# A nanobody against a thioredoxin family protein from Oligoflexus

The target is a thioredoxin family protein from Oligoflexus, or possibly one domain of it: MNEIQGSEAFQSKIIATGGSFLLDFWGPSCAPCIDLNRALEALENDYHGKLTFVKINADEEIDIATQYGIRGLPTLILIHKGKIVDRWIGVMAMATLKAKLDKALGALM

The starting nanobody, numbered sequentially like the target: QVQLVESGGGLVQPGGSLRLSCAASGFTMSKYRMSWVRQAPGEGFEWVSSIYPDGRTKDGDSAKGRFTTSRDDAKNTLYLQMSNLQPEDTGVYYCATKIYNEDLGAHWSWGQGTQVTVSS

Predicted starting complex, target first:
Amino acid sequence: MNEIQGSEAFQSKIIATGGSFLLDFWGPSCAPCIDLNRALEALENDYHGKLTFVKINADEEIDIATQYGIRGLPTLILIHKGKIVDRWIGVMAMATLKAKLDKALGALM
Amino acid sequence: QVQLVESGGGLVQPGGSLRLSCAASGFTMSKYRMSWVRQAPGEGFEWVSSIYPDGRTKDGDSAKGRFTTSRDDAKNTLYLQMSNLQPEDTGVYYCATKIYNEDLGAHWSWGQGTQVTVSS
């Protein structure tokens, strides 16, 4: 799972591309974030060509996290064509995560 | 319970200065990164600056060269010294800190904000 570092990379790789992205806002001292990151890494290949997973360290990318109103970790944000489509805050099980992703992708079609 | 109370806002002319304070209670501020965030009328939130437990600071683009963030951990108080204020600096300024819970993740606690208005 790729990590975005810096506002220029965020703009060029996420916002300007017109694609569909799952943004994973996490922190290294956030144990539930680490668990979610592993679940996302396990699911990533199932969504190849449909949804690109990227992670953003909220402790390092403070401006991006503030811009997206991140008030809790972990937080997942679904971006399509540079716009927020959905947002999920807090811990979740792998089955719940997969169900949310499948529902959200269905809605994009 | 964690509380953050901002003060020191007001009306200033362009080019003026203000010093904001944030009184923290319910936690030991010295262990936490503290941040200033602002919101202009009709806009989203903008990160202004952060200061770490060791005193190191990181500034957003709007603050660089004009604003100085400091902390007095003995008084549990965060400060923002603003200089050369311009109309685009108008907004509500919030003090915020990340409260970590190993089982539930992390949450940001925010104050109610203090209004800064820069107008001639």
């Amino acid at each position: 799972m790729n990590e975005i570092q810096g506002s220029e990379a965020f703009q060029s790789k996420i916002i300007a591309t017109g694609g569909s992205f799952l943004l994973d806002f996490w922190g290294p001292s956030c144990a539930p974030c680490i668990d979610l990151n592993r679940a996302l890494e396990a699911l990533e290949n199932d969504y190849h060509g449909k949804l690109t997973f990227v992670k953003i360290n909220a402790d390092e990318e403070i401006d991006i996290a503030t811009q997206y109103g991140i008030r809790g970790l972990p937080t997942l944000i679904l971006i399509h064509k540079g716009k927020i489509v959905d947002r999920w805050i807090g811990v979740m099980a792998m089955a719940t995560l997969k169900a949310k992703l499948d529902k959200a992708l269905g809605a994009l079609m | 319970q964690v509380q953050l109370v901002e003060s020191g806002g007001g009306l200033v002319q362009p080019g003026g200065s203000l010093r904001l304070s944030c009184a923290a209670s319910g936690f030991t501020m010295s262990k936490y990164r503290m941040s200033w965030v602002r919101q202009a009328p009709g806009e989203g939130f903008e990160w202004v600056s952060s200061i770490y437990p060791d005193g190191r600071t990181k500034d957003g683009d709007s603050a660089k060269g004009r604003f100085t963030t400091s902390r007095d951990d003995a008084k549990n108080t965060l400060y923002l010294q603003m200089s050369n204020l311009q109309p685009e600096d108008t907004g509500v300024y919030y003090c915020a800190t990340k409260i970590y819970n190993e089982d539930l993740g992390a949450h940001w606690s925010w104050g109610q904000g203090t209004q800064v208005t820069v107008s001639s």

All structures and changes in binding described here are computed predictions, unconfirmed by measurement.

## CDR3 and the target's loops

Does the nanobody with Lys98→Tyr/His107→Arg outperform the starting design at binding?

Yes, it is predicted to bind far better. In CDR3, Lys98 forms a salt bridge with the target's Asp59, whereas Tyr98 hydrogen-bonds to the backbone of target Ile70 and rests against Leu73. The nanobody's Arg33 and Tyr52 also gain backbone hydrogen bonds around target Asp59, while its Val37 leaves target Thr66. Position 107 stays peripheral, so the tyrosine is the likelier cause, though the substitutions are not tested separately. Both are kept in the baseline, the best design so far.

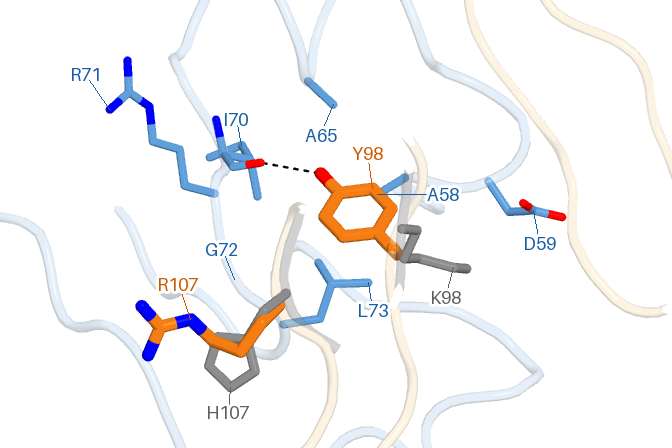
Lys98→Tyr/His107→Arg near target Asp59, Ile70 and Leu73, with old side chains gray, new ones orange and target residues blue. The close-ups each come from a single predicted structure, whose polar contacts are dashed; some don't hold up in repeat predictions, and the text doesn't count them.

Might Tyr100→Arg/Arg107→Leu be expected to bind the target more poorly than the baseline?

Yes, much poorer binding is expected. Tyr100 in CDR3 lies against the target's Ser29 and Cys30, but arginine finds no lasting partner. Leu107, like Arg107, only grazes target Arg71 and Gly72. Losing the flat ring at 100 seems the larger cost.

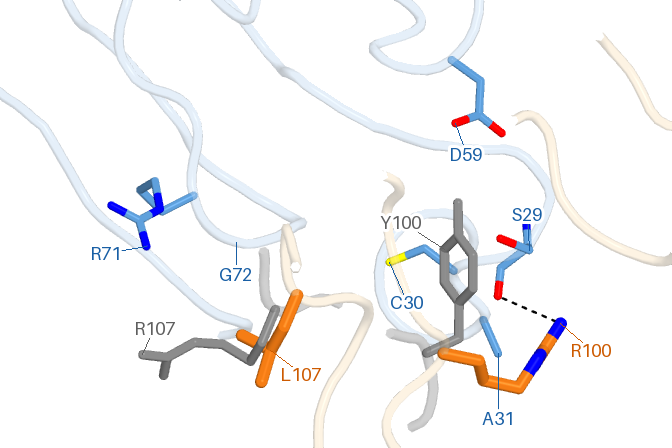
Tyr100→Arg/Arg107→Leu with target Ser29, Cys30, Arg71 and Gly72.

How should Tyr98→Leu/Asp103→Tyr be ranked against the baseline in binding?

Far below it, by prediction. Leu98 still meets the target's Leu73 but has no hydroxyl to bond with the Ile70 backbone, although the nanobody's Trp108 picks up a bond there. Either residue at CDR3 position 103 just brushes target Pro32 and Val91. Hydrophobic contact alone may be too little at 98.

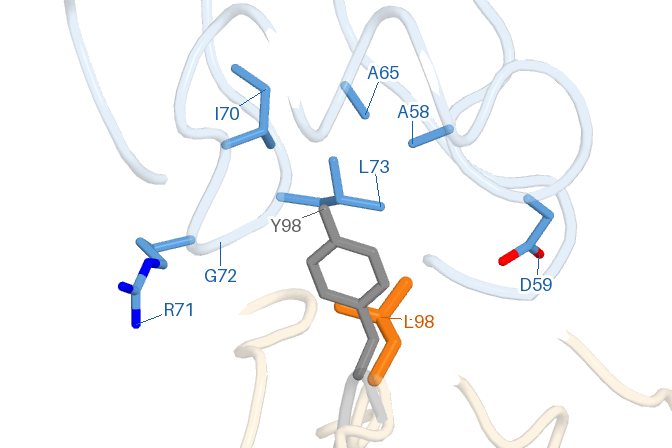
Tyr98→Leu with target Ile70, Gly72 and Leu73.

## CDR1, CDR2 and CDR3 around Asp59, Glu60 and Leu73

Does Arg56→Asn/Arg107→Trp outperform the baseline at binding?

No, it falls far short in the prediction. Arg56 in CDR2 forms a salt bridge with the target's Glu60, which the shorter, neutral asparagine cannot do. Trp107 settles against target Gly72, but the nanobody's framework Trp110 loses touch with target Arg71. The new packing apparently does not repay these losses.

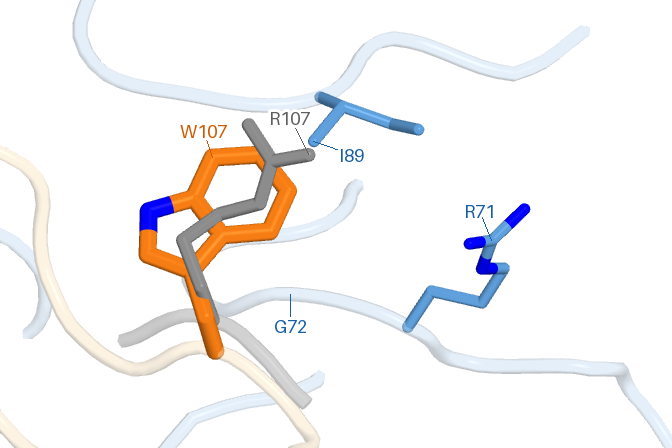
Arg107→Trp with target Arg71, Gly72 and Ile89.

Might Arg33→Pro/Ala106→Gly be expected to bind more poorly?

Yes, far more poorly, and the modelled complex is too uncertain to show new contacts. In the baseline, Arg33 of CDR1 pairs with the target's Asp59 and touches Ile62, while Ala106 of CDR3 lies against target Leu73, their backbones hydrogen-bonded. Proline constrains a backbone and glycine loosens it, so either could disturb the fit.

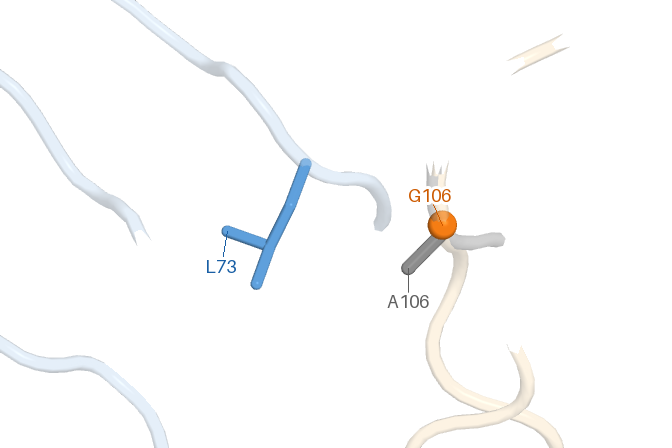
Ala106→Gly beside target Leu73.

Where should Tyr100→Arg/Ala106→Tyr rank against the baseline?

Far below it in predicted binding, with no reliable placement on the target. The variant gives up the ring that covers target Ser29 and Cys30 and puts a bulky residue where the two backbones meet at target Leu73. Crowding is plausible, but Arg100 has already appeared in an unfavorable pair.

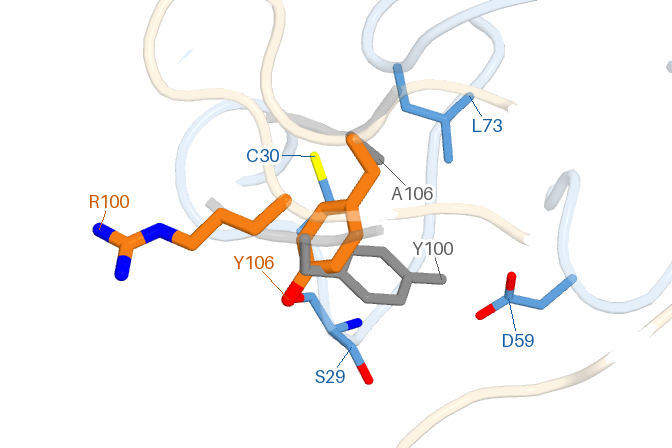
Tyr100→Arg/Ala106→Tyr with target Ser29, Cys30 and Leu73.

Does Lys58→Tyr/Asn101→Met bind better than the baseline?

No, it is predicted to bind far worse, and its position on the target is unresolved. Lys58 in CDR2 holds the target's Glu60 through a salt bridge and a backbone hydrogen bond, whereas Asn101 in CDR3 hardly reaches target Pro32. Removing the positive charge is the more obvious suspect.

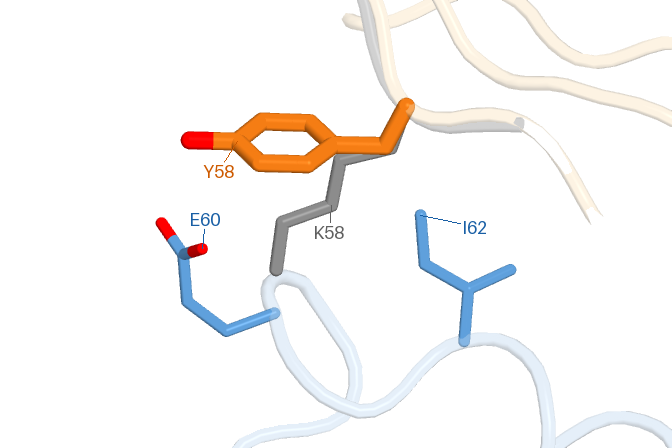
Lys58→Tyr near target Glu60 and Ile62, with the variant laid onto the baseline's pose.

Might Arg33→Leu/Glu102→Pro be expected to weaken binding?

No; this variant should bind better. Leu33 gives up arginine's salt bridge and hydrogen bonds at the target's Ala58 and Asp59 but still packs against Asp59 and Ile62. The nanobody's Tyr98 gains packing on target Ile70. Pro102, like the glutamate before it, skims target Ala31 and Pro32. Leucine may suit the nonpolar Ile62, or proline may steady CDR3. Both substitutions join the baseline.

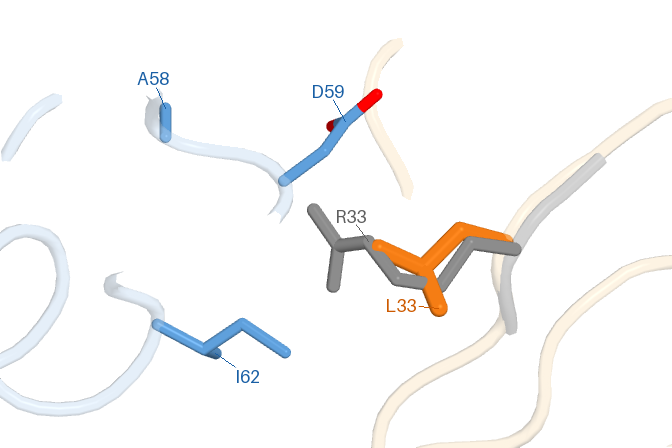
Arg33→Leu with target Ala58, Asp59 and Ile62.

How should Ser35→Asp/Arg56→His be ranked against this new baseline?

Far lower in predicted binding, and no trustworthy arrangement of the complex emerges. Ser35 in CDR1 sits at the edge of the target's Ile62, an unpromising place for a negative charge. Histidine, shorter and mostly neutral, is also a poor stand-in for Arg56 opposite target Glu60. Either could be responsible.

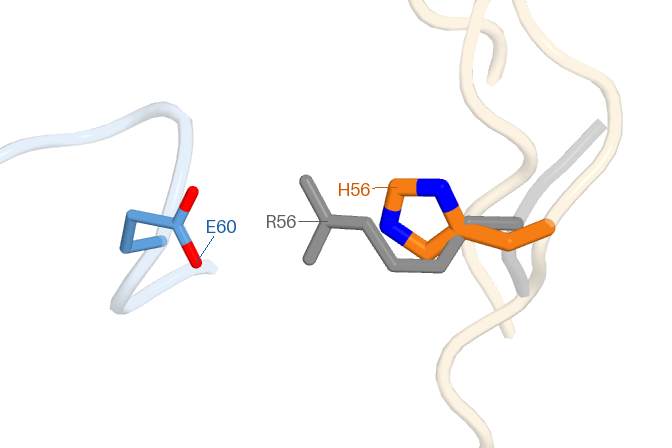
Arg56→His near target Glu60, with the variant laid onto the baseline's pose.

## CDR3 along the Ile70–Leu73 loop

Does Tyr98→Leu/Tyr100→Pro outperform the baseline?

No, its predicted binding is far weaker. Leu98 keeps contact with the target's Leu73 but loses Ala58 and Ile70, including the hydrogen bond. Pro100 no longer reaches target Ser29 and Cys30. A new backbone bond between the nanobody's Gly105 and target Leu73 seems small compensation for the missing rings.

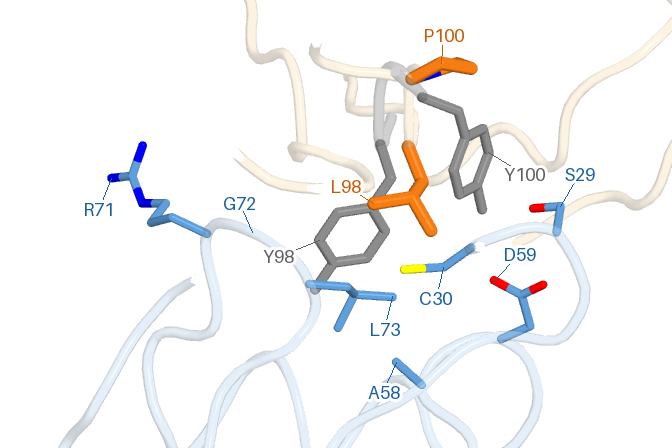
Tyr98→Leu/Tyr100→Pro with target Ser29, Cys30, Ala58 and Leu73.

Might Leu104→Tyr/Trp108→Tyr be expected to bind more poorly?

No; better binding is expected. In CDR3, Tyr108 preserves tryptophan's packing and backbone hydrogen bond with the target's Arg71. Tyr104 touches target Pro32, Leu73 and Val91 as lightly as leucine does, and also brushes Pro74. Such similar contacts do not explain the gain. Both tyrosines are carried forward.

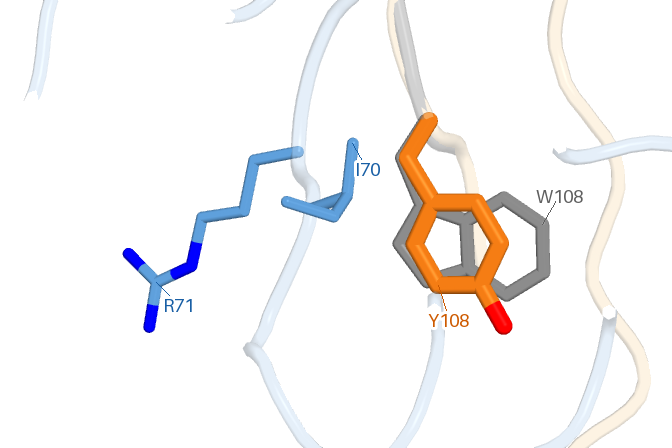
Trp108→Tyr with target Ile70 and Arg71.

How should Ser35→Phe/Ala106→Arg be ranked against the updated baseline?

Far beneath it in predicted binding. Phe35 does pack against the target's Ile62, but Arg106 loses alanine's backbone bond and packing with target Leu73 and merely grazes Gly72. The nanobody's Tyr98 also lets go of target Ile70, and its Tyr100 of target Ser29. The added bulk appears to displace CDR3.

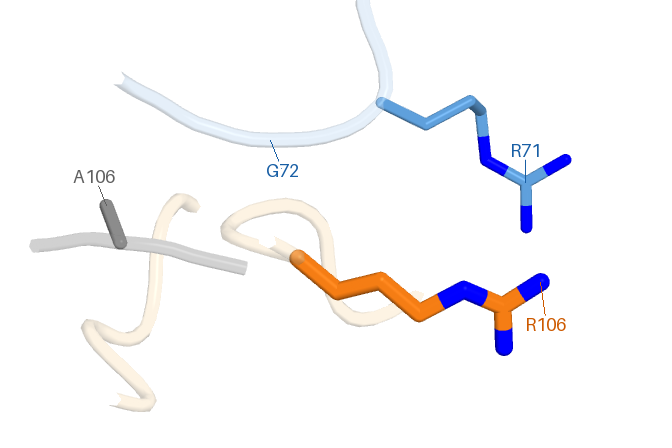
Ala106→Arg near target Arg71 and Gly72, with the baseline nanobody laid onto the new pose.

Does Ser35→Asn/Gly105→Ala outperform the baseline at binding?

No, it is predicted to underperform by a wide margin. Asn35 remains on the fringe of the target's Ile62. Ala105 in CDR3 stays lightly against target Pro32 and Leu73, trading a faint touch on Cys30 for Pro74 and Val91. These shifts hardly account for the drop; perhaps the loop needs glycine's flexibility, or position 35 has little room.

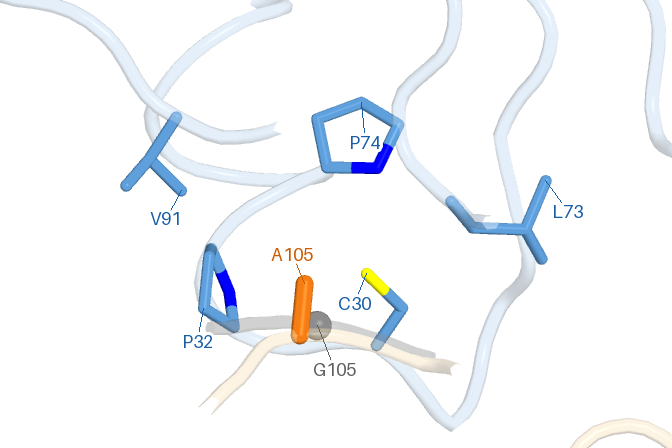
Gly105→Ala with target Cys30, Pro32, Leu73, Pro74 and Val91.

## The surface spanning Ser29, Asp59 and Leu73

Might Arg56→Ile/Tyr100→Ser be expected to bind more poorly?

Yes, the prediction is much poorer. Ile56 cannot form the salt bridge with the target's Glu60. In this baseline, Tyr100 both covers target Ser29 and Cys30 and hydrogen-bonds to Asp59. Serine has a hydroxyl too, but presumably lacks the reach, and neither new residue keeps a stable contact.

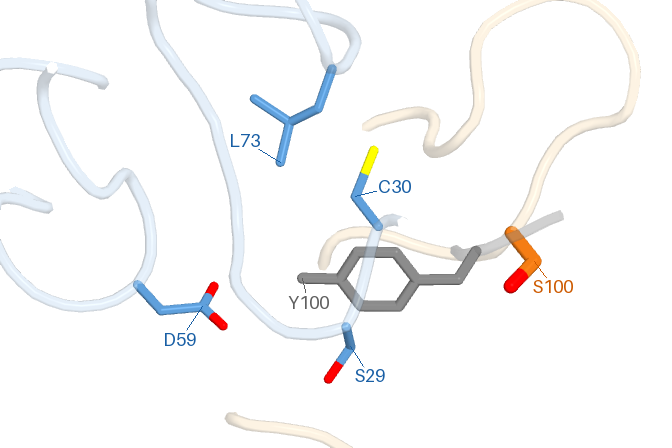
Tyr100→Ser with target Ser29, Cys30 and Asp59.

Where should Tyr98→Ile/Pro102→Leu rank against the baseline?

Below it in predicted binding. Tyr98 spans the target's Ile70, Gly72 and Leu73 and bonds to the Ile70 backbone, while isoleucine retains only Leu73. The nanobody's Tyr108 takes up packing on target Ile70 and Gly72, which may soften the loss. Leu102, like proline, scarcely meets target Pro32.

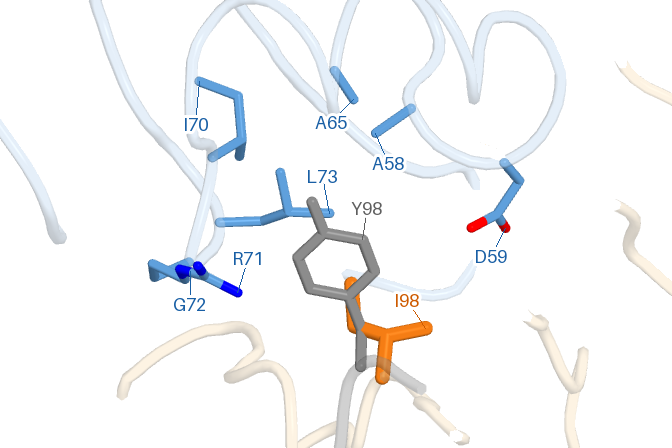
Tyr98→Ile with target Ile70, Gly72 and Leu73.

Does Met29→Ile/Tyr98→Arg bind better than the baseline?

No, it is predicted to bind worse. Arg98 forms a salt bridge with the target's Asp59, as the original lysine does, and packs against Ala58 and Leu73, but it gives up Ile70 and Gly72. Neither residue at CDR1 position 29 engages the target. This suggests that tyrosine's fit against the loop is worth more than the charge pair.

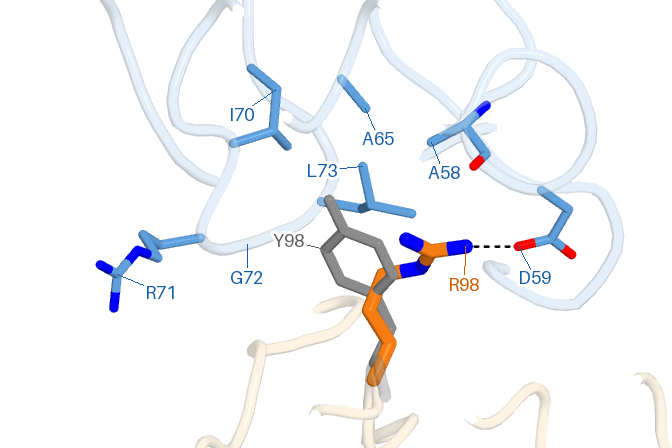
Tyr98→Arg with target Ala58, Asp59, Ile70 and Leu73.

Might Ser35→Ala/Ala106→Pro be expected to weaken binding?

Yes, greatly, and the model cannot place the nanobody with any certainty. Proline lacks a backbone NH and restricts the chain's shape, so it could break the pairing between Ala106 and the target's Leu73. Ala35 removes a hydroxyl near target Ile62, a smaller change that may still contribute.

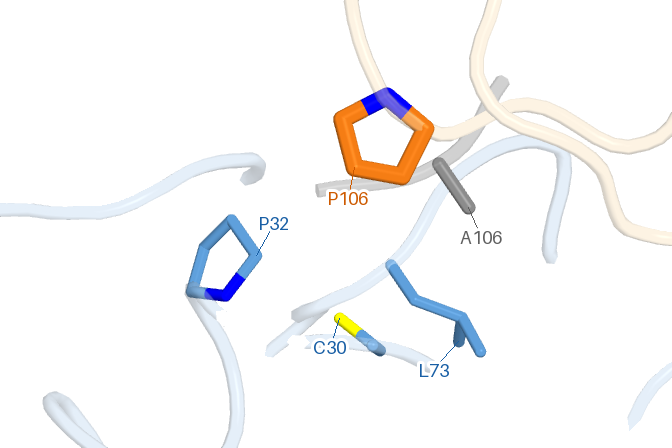
Ala106→Pro with target Cys30, Pro32 and Leu73.

How should Tyr98→Leu/Tyr100→Leu be ranked against the baseline?

Far below it in predicted binding. Leu98 holds only the target's Leu73, and Leu100 only Ser29. The tyrosines' hydrogen bonds to target Ile70 and Asp59 disappear, as does the packing on Cys30. Leucine supplies a nonpolar surface, but apparently not the reach or polar tip these sites favor.

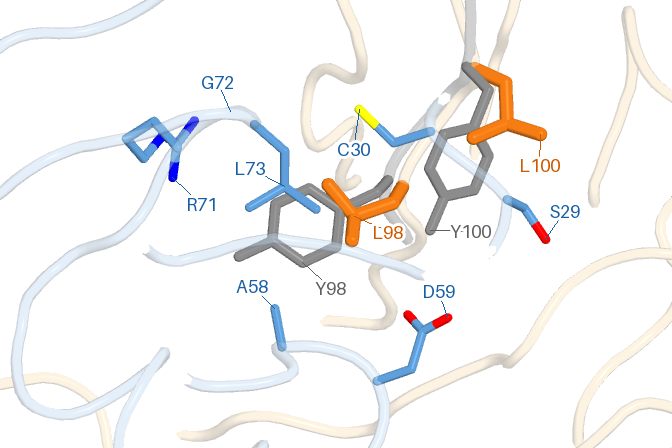
Tyr98→Leu/Tyr100→Leu with target Ser29, Cys30, Asp59 and Leu73.

## The whole interface

Which design comes out best?

The one carrying Arg33→Leu/Lys98→Tyr/Glu102→Pro/Leu104→Tyr/His107→Arg/Trp108→Tyr. It is predicted to bind far better than the starting nanobody, and its interface is modelled with confidence.

Its sequence is: QVQLVESGGGLVQPGGSLRLSCAASGFTMSKYLMSWVRQAPGEGFEWVSSIYPDGRTKDGDSAKGRFTTSRDDAKNTLYLQMSNLQPEDTGVYYCATYIYNPDYGARYSWGQGTQVTVSS

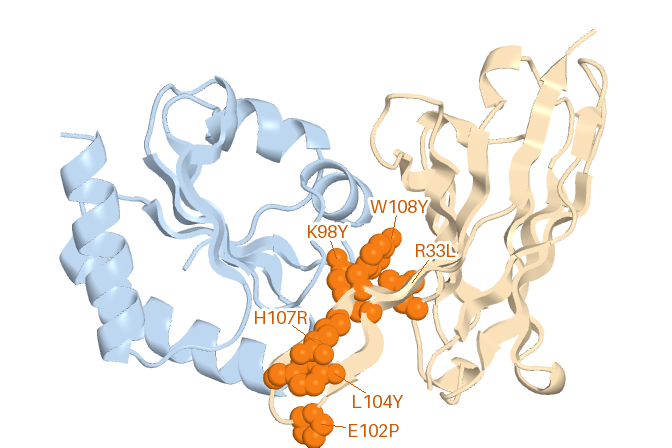
The whole final complex, with the target pale blue, the nanobody pale orange and side chains that differ from the start as orange spheres.

What does this target want from a binder?

The predictions favor a CDR3 that runs along the target's Ile70–Leu73 loop, backbone to backbone. A small Ala106 pairs with target Leu73, and an aromatic residue at 108 pairs with target Arg71. They also favor tyrosine at both 98 and 100, each combining a ring with a hydrogen bond: Tyr98 against target Ile70, Gly72 and Leu73, and Tyr100 against target Ser29, Cys30 and Asp59.

The target's Glu60 is best met by long, positive side chains, Arg56 and Lys58. Its Asp59 does not seem to need a salt bridge, being served by hydrogen bonds from the nanobody's Tyr52 and Tyr100 and packing from Leu33. Leu33 also touches target Ile62, while framework Trp47 covers the target's helical Ile62, Asp63 and Thr66.

The predictions discourage replacing Tyr98 or Tyr100, removing the charge at 56 or 58, putting glycine, proline or a bulky residue at 106, and altering Ser35 or Gly105. Because every trial changes two residues together, the role given to any one position remains an inference.